Side-chain edits at the interface of a nanobody and a bacterial globin

The target is a bacterial globin domain-containing protein, possibly represented here by a single domain. The binding site spans neighbouring helices and the loops beside them.

Target sequence: MSPDTTTHVQTSWEKIKPISEQAAQLFYGRLFEVYPEVRPMFKGDMKAQGRMLMAILSNAVDSLNKLEAIVQPVKNMGARHAGYGVNPGDYDKVAAALLWTLGQGLGDDFTPEVKAAWVEVYTLLADTMQAGAAEQAV

The binder is a nanobody of 118 residues, with the starting sequence: QWQLVESGGGLVQAGGSLRLSCTASGFTISKSNMGWYRQTAGNEREWVAFILVGGITLFADSVKGRFTISRDNAKNTVYLQMNSLKPEDTAVYYCAAREYIRLGEEHWGQGTPVTVSS

Numbering is sequential along each chain and follows no antibody scheme. On the target, the loop residues Pro18 and Ile19 lead into a helix bearing Gln22, Gln25 and Leu26, while another helix presents Trp100 and Gln104. All structures and outcomes below come from computational prediction, and none has been checked by experiment. Every edit is in the binder, and each variant is compared with the working design, the best one so far.

Round 1 combines p.Phe50Ser and p.Gly54Glu in CDR2. Phe50 rests against target Ile19 and Gln22, and Gly54 shares a backbone hydrogen bond with target Gln104. Predicted binding is greatly reduced, and no reliable pose emerges. Serine probably leaves Ile19 uncovered, while glutamate may crowd the helix end.

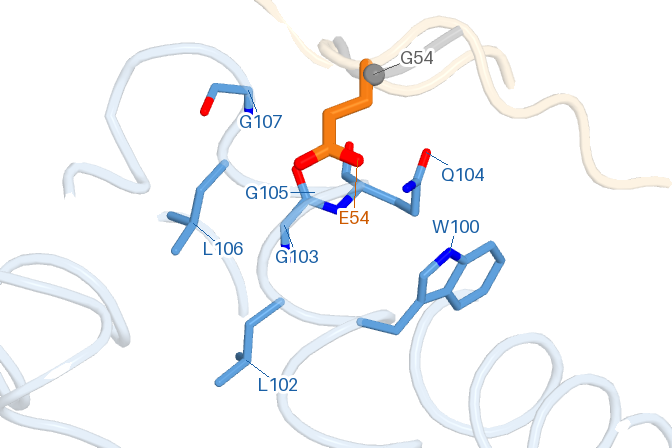
The p.Gly54Glu edit overlaid on the earlier pose near target Gln104 and Gly107, with the old residue gray, the new orange and the target blue. The close-ups each come from a single predicted structure, whose polar contacts are dashed; the description keeps to bonds found in a majority of the models.

Round 2 pairs p.Gly54Ser, at the same backbone contact, with p.Arg98Trp in CDR3. Arg98 lies against target Pro18 and Ile19 and hydrogen-bonds to the Pro18 backbone. The pair sharply reduces predicted binding. The nanobody cannot be placed with confidence, perhaps because a rigid indole fits poorly against this loop.

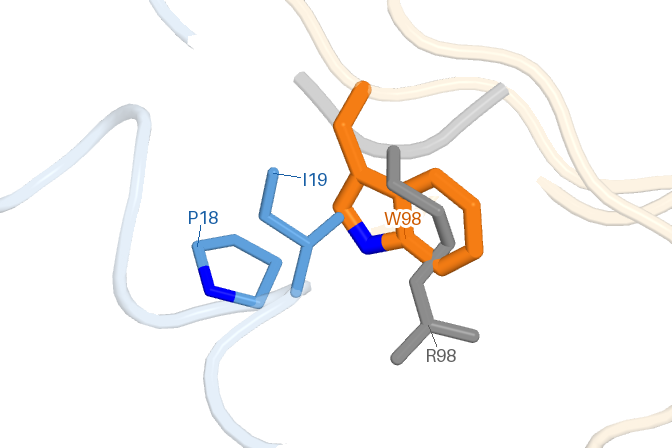
The p.Arg98Trp edit beside target Pro18 and Ile19.

Round 3 changes that arginine through p.Arg98Ser and adds p.Ile101Thr, replacing a CDR3 contact with target Lys17. Predicted binding is improved, and both edits are carried forward. The new residues only graze the loop, but binder Arg102 now meets Lys17 and bonds to its backbone, while binder Trp47 and Phe59 lose interactions with target Gln25. Smaller side chains may let CDR3 settle more comfortably.

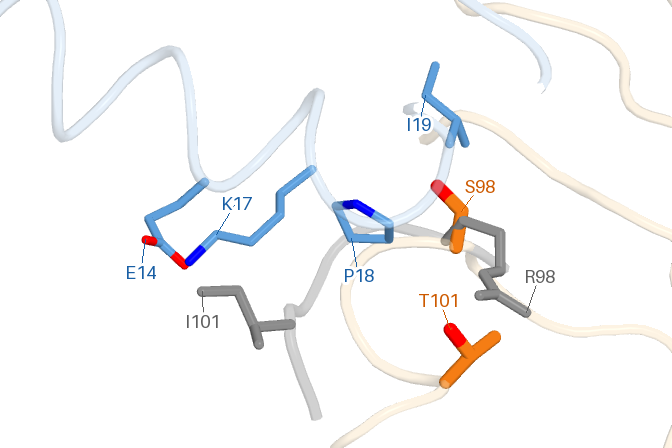
The p.Arg98Ser and p.Ile101Thr edits with target Lys17, Pro18 and Ile19.

In round 4, p.Leu52His and p.Gly54Leu alter two CDR2 contacts with target Gln104, one through packing and the other through the backbone. Predicted binding is strongly reduced, leaving no dependable pose. A polar ring at 52 or extra bulk at 54 could disturb the close approach to the helix.

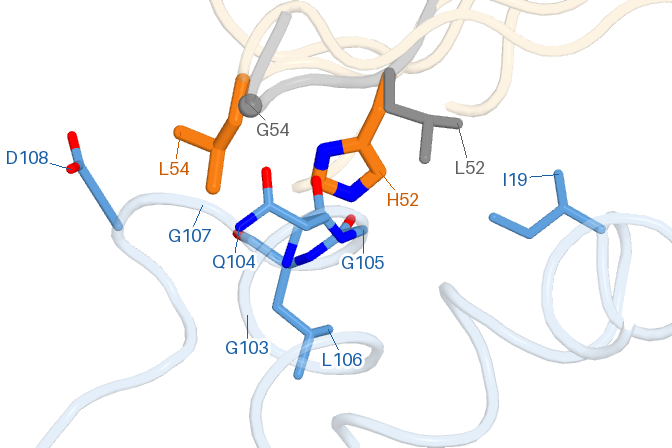
The p.Leu52His and p.Gly54Leu edits on the earlier pose, near target Ile19 and Gln104.

Round 5 tests p.Ser98Ile and p.Arg102Lys, where serine skims target Pro18 and Ile19 and arginine holds target Lys17. A large reduction in predicted binding follows. Ile98 fits against Pro18 and Ile19, Lys102 finds no lasting partner, and binder Leu52 replaces Asn33 of CDR1 against Ile19. The isoleucine may shift the binder unfavorably, though its effect is not isolated.

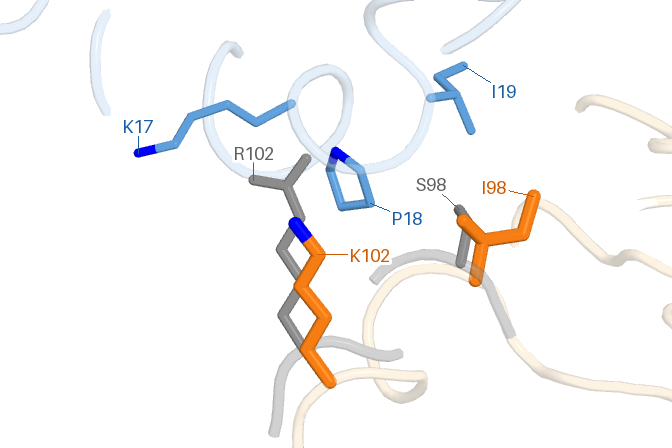
The p.Ser98Ile and p.Arg102Lys edits with target Lys17, Pro18 and Ile19.

Round 6 introduces p.Gly54Ala and p.Arg102Asn, at residues bonded to the backbones of target Gln104 and Lys17, respectively. This improves predicted binding, and the variant becomes the working design. Ala54 keeps the backbone bond and adds packing against Gln104, whereas Asn102 makes no stable contact. The methyl group plausibly fills a small gap, and the Lys17 contact appears dispensable.

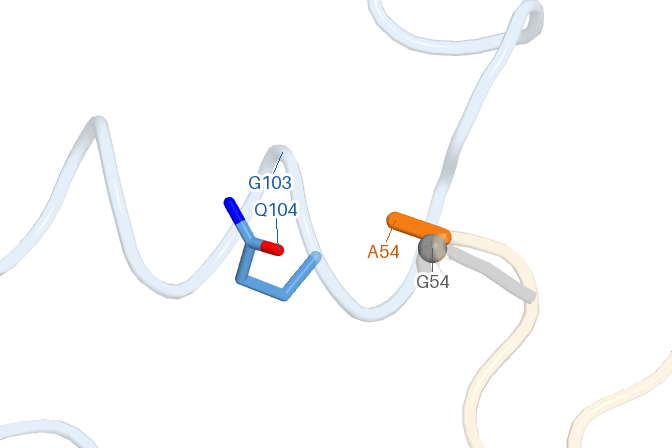
The p.Gly54Ala edit beside target Gly103 and Gln104.

Round 7 brings p.Leu58Gly and p.Ser98Thr. Leu58 in CDR2 covers target Gln22 and Leu26, and Ser98 brushes the Pro18 loop. Predicted binding is heavily reduced, and the pose becomes uncertain. Removing the leucine's nonpolar surface is a likely cause, although branching at 98 may contribute.

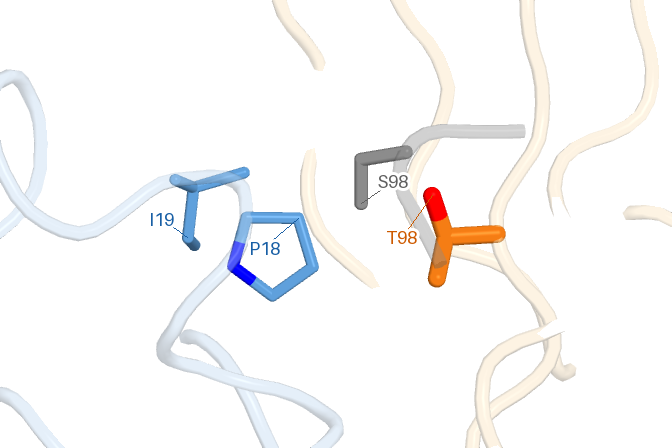
The p.Ser98Thr edit on the earlier pose, near target Pro18 and Ile19.

In round 8, p.Phe50Ala replaces the ring against target Ile19 and Gln22, and p.Ala54His replaces the methyl against target Gln104. The result is much reduced predicted binding, with no convincing placement. Alanine may leave a hollow at one contact while histidine overfills the other.

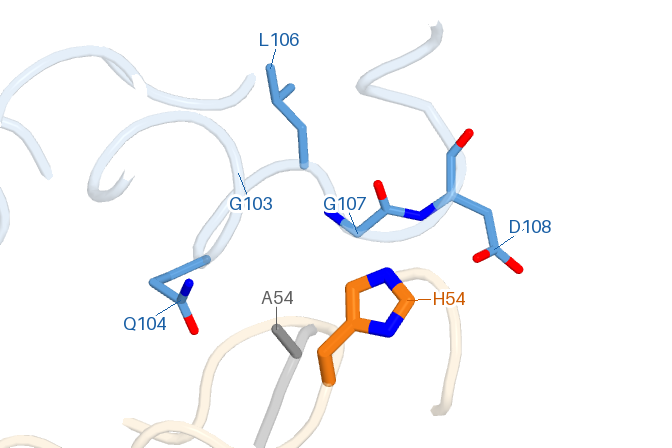
The p.Ala54His edit on the earlier pose, near target Gln104 and Gly107.

Round 9 revisits those same contacts with p.Phe50Leu and p.Ala54Thr. Predicted binding is improved, and both edits join the working design. Leu50 maintains the packing on target Ile19 and Gln22, while Thr54 lies against target Gln104 and hydrogen-bonds to both its backbone and its side chain. Binder Leu58 gains contact with target Gln25, though binder Asn33 and Val53 lose some packing. A small hydroxyl-bearing residue seems well matched to the glutamine, but leucine may share the credit.

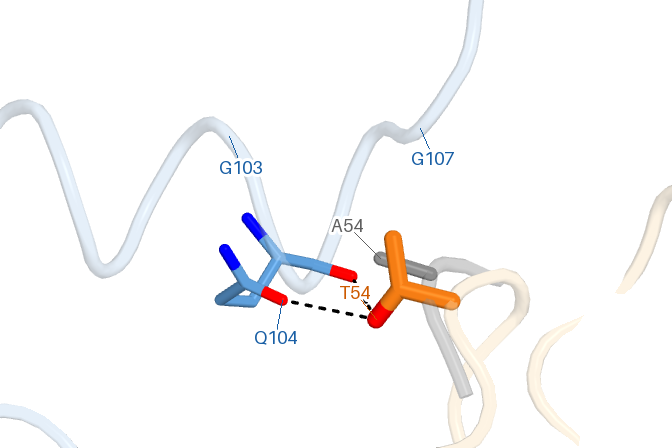
The p.Ala54Thr edit with target Gly103, Gln104 and Gly107.

Round 10 applies p.Val53Lys and p.Phe59Tyr in CDR2. Val53 lightly touches target residues Gln104 to Gly107, and Phe59 just reaches target Gln25. Predicted binding is greatly reduced. Lys53 forms a salt bridge with target Asp109 and bonds to the target backbone at Leu106, and the Tyr59 backbone bonds to Gln25. However, Thr54 loses its bond to the Gln104 backbone, suggesting that the new polar contacts come at the expense of a better fit.

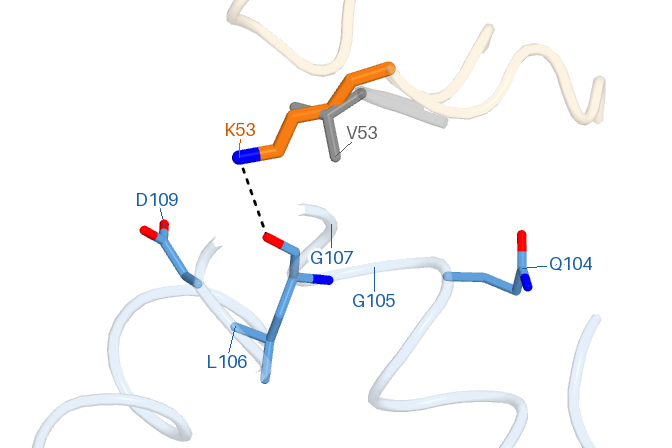
The p.Val53Lys edit with target Leu106 and Asp109.

Round 11 makes p.Leu52Ser and p.Ile56Leu. Both original CDR2 residues lean on target Gln104, and Ile56 also meets target Leu26 and Trp100. Together the edits severely reduce predicted binding, and no trustworthy pose remains. Serine offers less nonpolar surface, and leucine's different branching may not suit the space that isoleucine occupies.

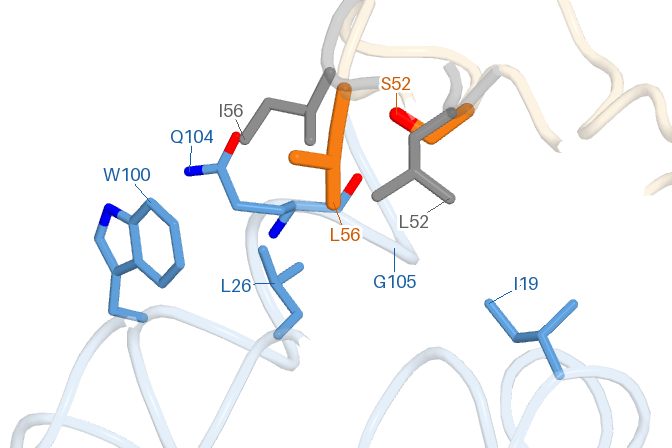
The p.Leu52Ser and p.Ile56Leu edits on the earlier pose, near target Leu26, Trp100 and Gln104.

In round 12, p.Val53Phe and p.Asn102Tyr replace residues in glancing contact with the target near Gly107 and Pro18, respectively. Predicted binding is reduced by a wide margin. The complex has no well-defined arrangement, so crowding by the aromatic rings is only a possible explanation.

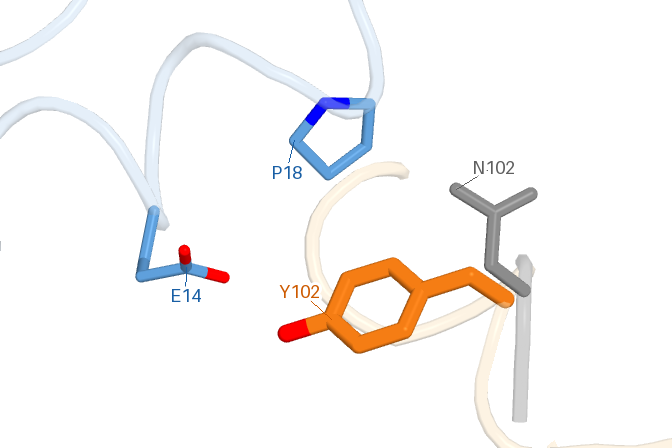
The p.Asn102Tyr edit on the earlier pose, near target Glu14 and Pro18.

Round 13 combines p.Leu52Ala, at a packing contact with target Gln104, and p.Phe59Leu, at a faint one with target Gln25. The reduction in predicted binding is large. Ala52 scarcely reaches Gln104, and Leu59 has no consistent partner. Some packing appears at target Pro18 and Ile19, but Thr54 loses its bond to the Gln104 backbone, Leu58 leaves Gln25, and a salt bridge between framework Asp61 and target Lys47 breaks. Leu52 may therefore help position its neighbours.

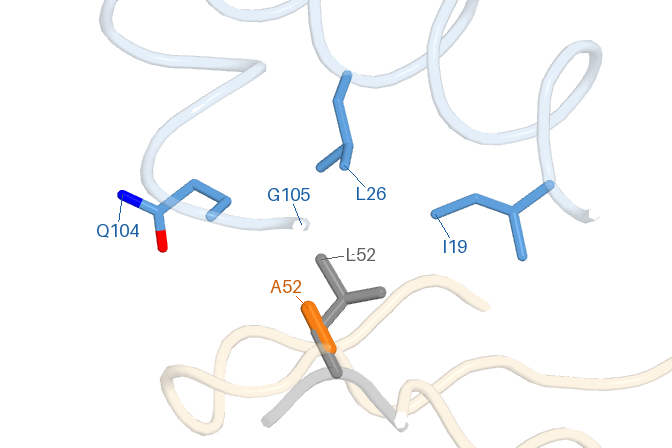
The p.Leu52Ala edit with target Ile19, Leu26 and Gln104.

Round 14 tries p.Leu50Phe, where leucine meets target Ile19 and Gln22, with p.Val53Ile, where valine skirts the helix end. Predicted binding is sharply reduced. Phe50 keeps the same partners, Ile53 settles against target Leu106 and Gly107, and binder Trp47 and Phe59 gain hydrogen bonds to target Glu21 and Gln25. The salt bridge from binder Asp61 is lost, but the contacts otherwise do little to explain the result.

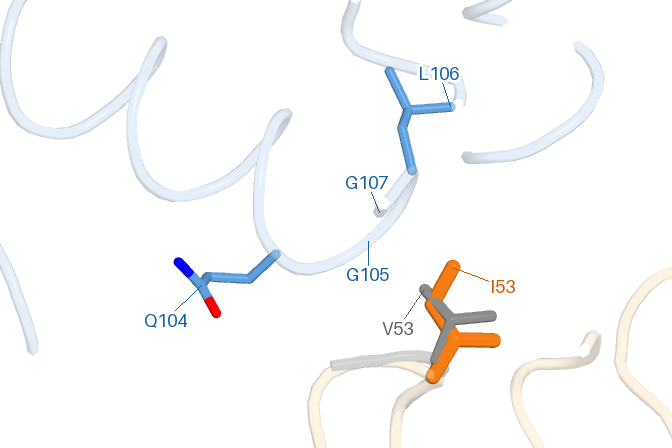
The p.Val53Ile edit beside target Leu106 and Gly107.

Round 15 introduces p.Ile56Ser and p.Leu58Ala. The original side chains share target Leu26, with Ile56 also against Trp100 and Gln104, and Leu58 against Gln22 and Gln25. This variant has greatly reduced predicted binding. Ser56 hydrogen-bonds to Gln104, Ala58 retains only marginal contact, and binder Leu52 now meets Leu26. These adjustments apparently cannot replace the lost hydrophobic cover.

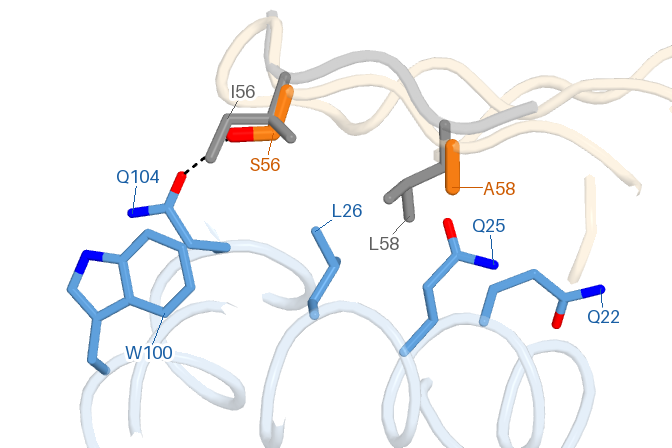
The p.Ile56Ser and p.Leu58Ala edits with target Gln22, Leu26, Trp100 and Gln104.

Round 16 pairs p.Leu50Phe, at the contact with target Ile19 and Gln22, with p.Thr54Val, at the residue hydrogen-bonded to target Gln104. Predicted binding is strongly reduced, and the pose is unresolved. Valine resembles threonine in shape but lacks its hydroxyl, which suggests a role for that group, although the larger ring at 50 may also matter.

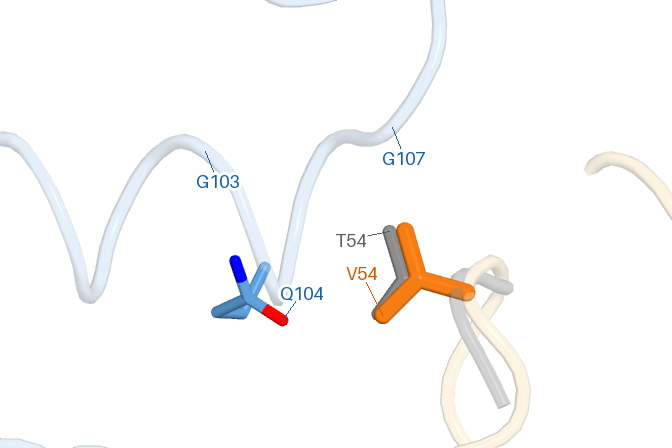
The p.Thr54Val edit with target Gly103, Gln104 and Gly107.

The best design overall is the one from round 9, which differs from the start by p.Phe50Leu, p.Gly54Thr, p.Arg98Ser, p.Ile101Thr and p.Arg102Asn. Its predicted binding is greatly improved over the start, and its interface is modelled with confidence.

Final sequence: QWQLVESGGGLVQAGGSLRLSCTASGFTISKSNMGWYRQTAGNEREWVALILVTGITLFADSVKGRFTISRDNAKNTVYLQMNSLKPEDTAVYYCAASEYTNLGEEHWGQGTPVTVSS

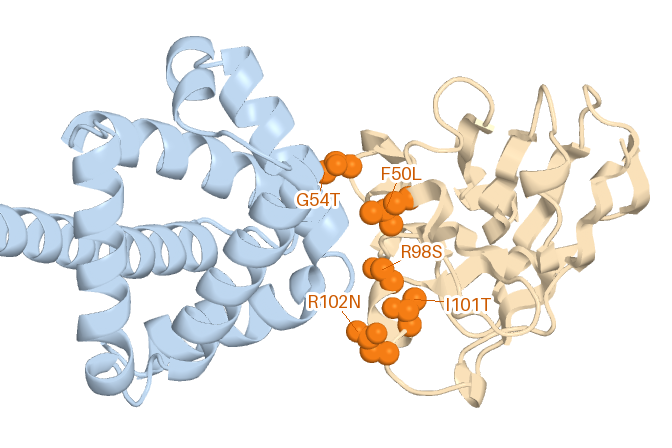
The whole final complex, with the target pale blue, the binder pale orange and the side chains that differ from the start as orange spheres.

Against this target, the predictions favor an interface carried mainly by CDR2. Medium-sized aliphatic side chains supply the packing: Leu50 on target Ile19 and Gln22, Leu52 on target Gln104, and Ile56 and Leu58 around target Leu26. Position 54 favors a compact residue, with threonine and its hydrogen bonds to Gln104 in the best combination. Support comes from binder Asn33 bonding to the backbone of target Gly105, framework Trp47 against target Gln22, and framework Asp61 paired with target Lys47. In CDR3, small polar residues are favored at 98, 101 and 102, even though they make little contact.

Because the edits come in pairs, each single-position preference remains an inference. With that limit, the predictions argue against very small side chains at 50, 52, 56 and 58, against bulky or larger nonpolar ones at 54, and against enlarging Val53 or Ser98. They favor preserving the close fit of CDR2 around target Leu26 and Gln104 over adding contacts at its edges.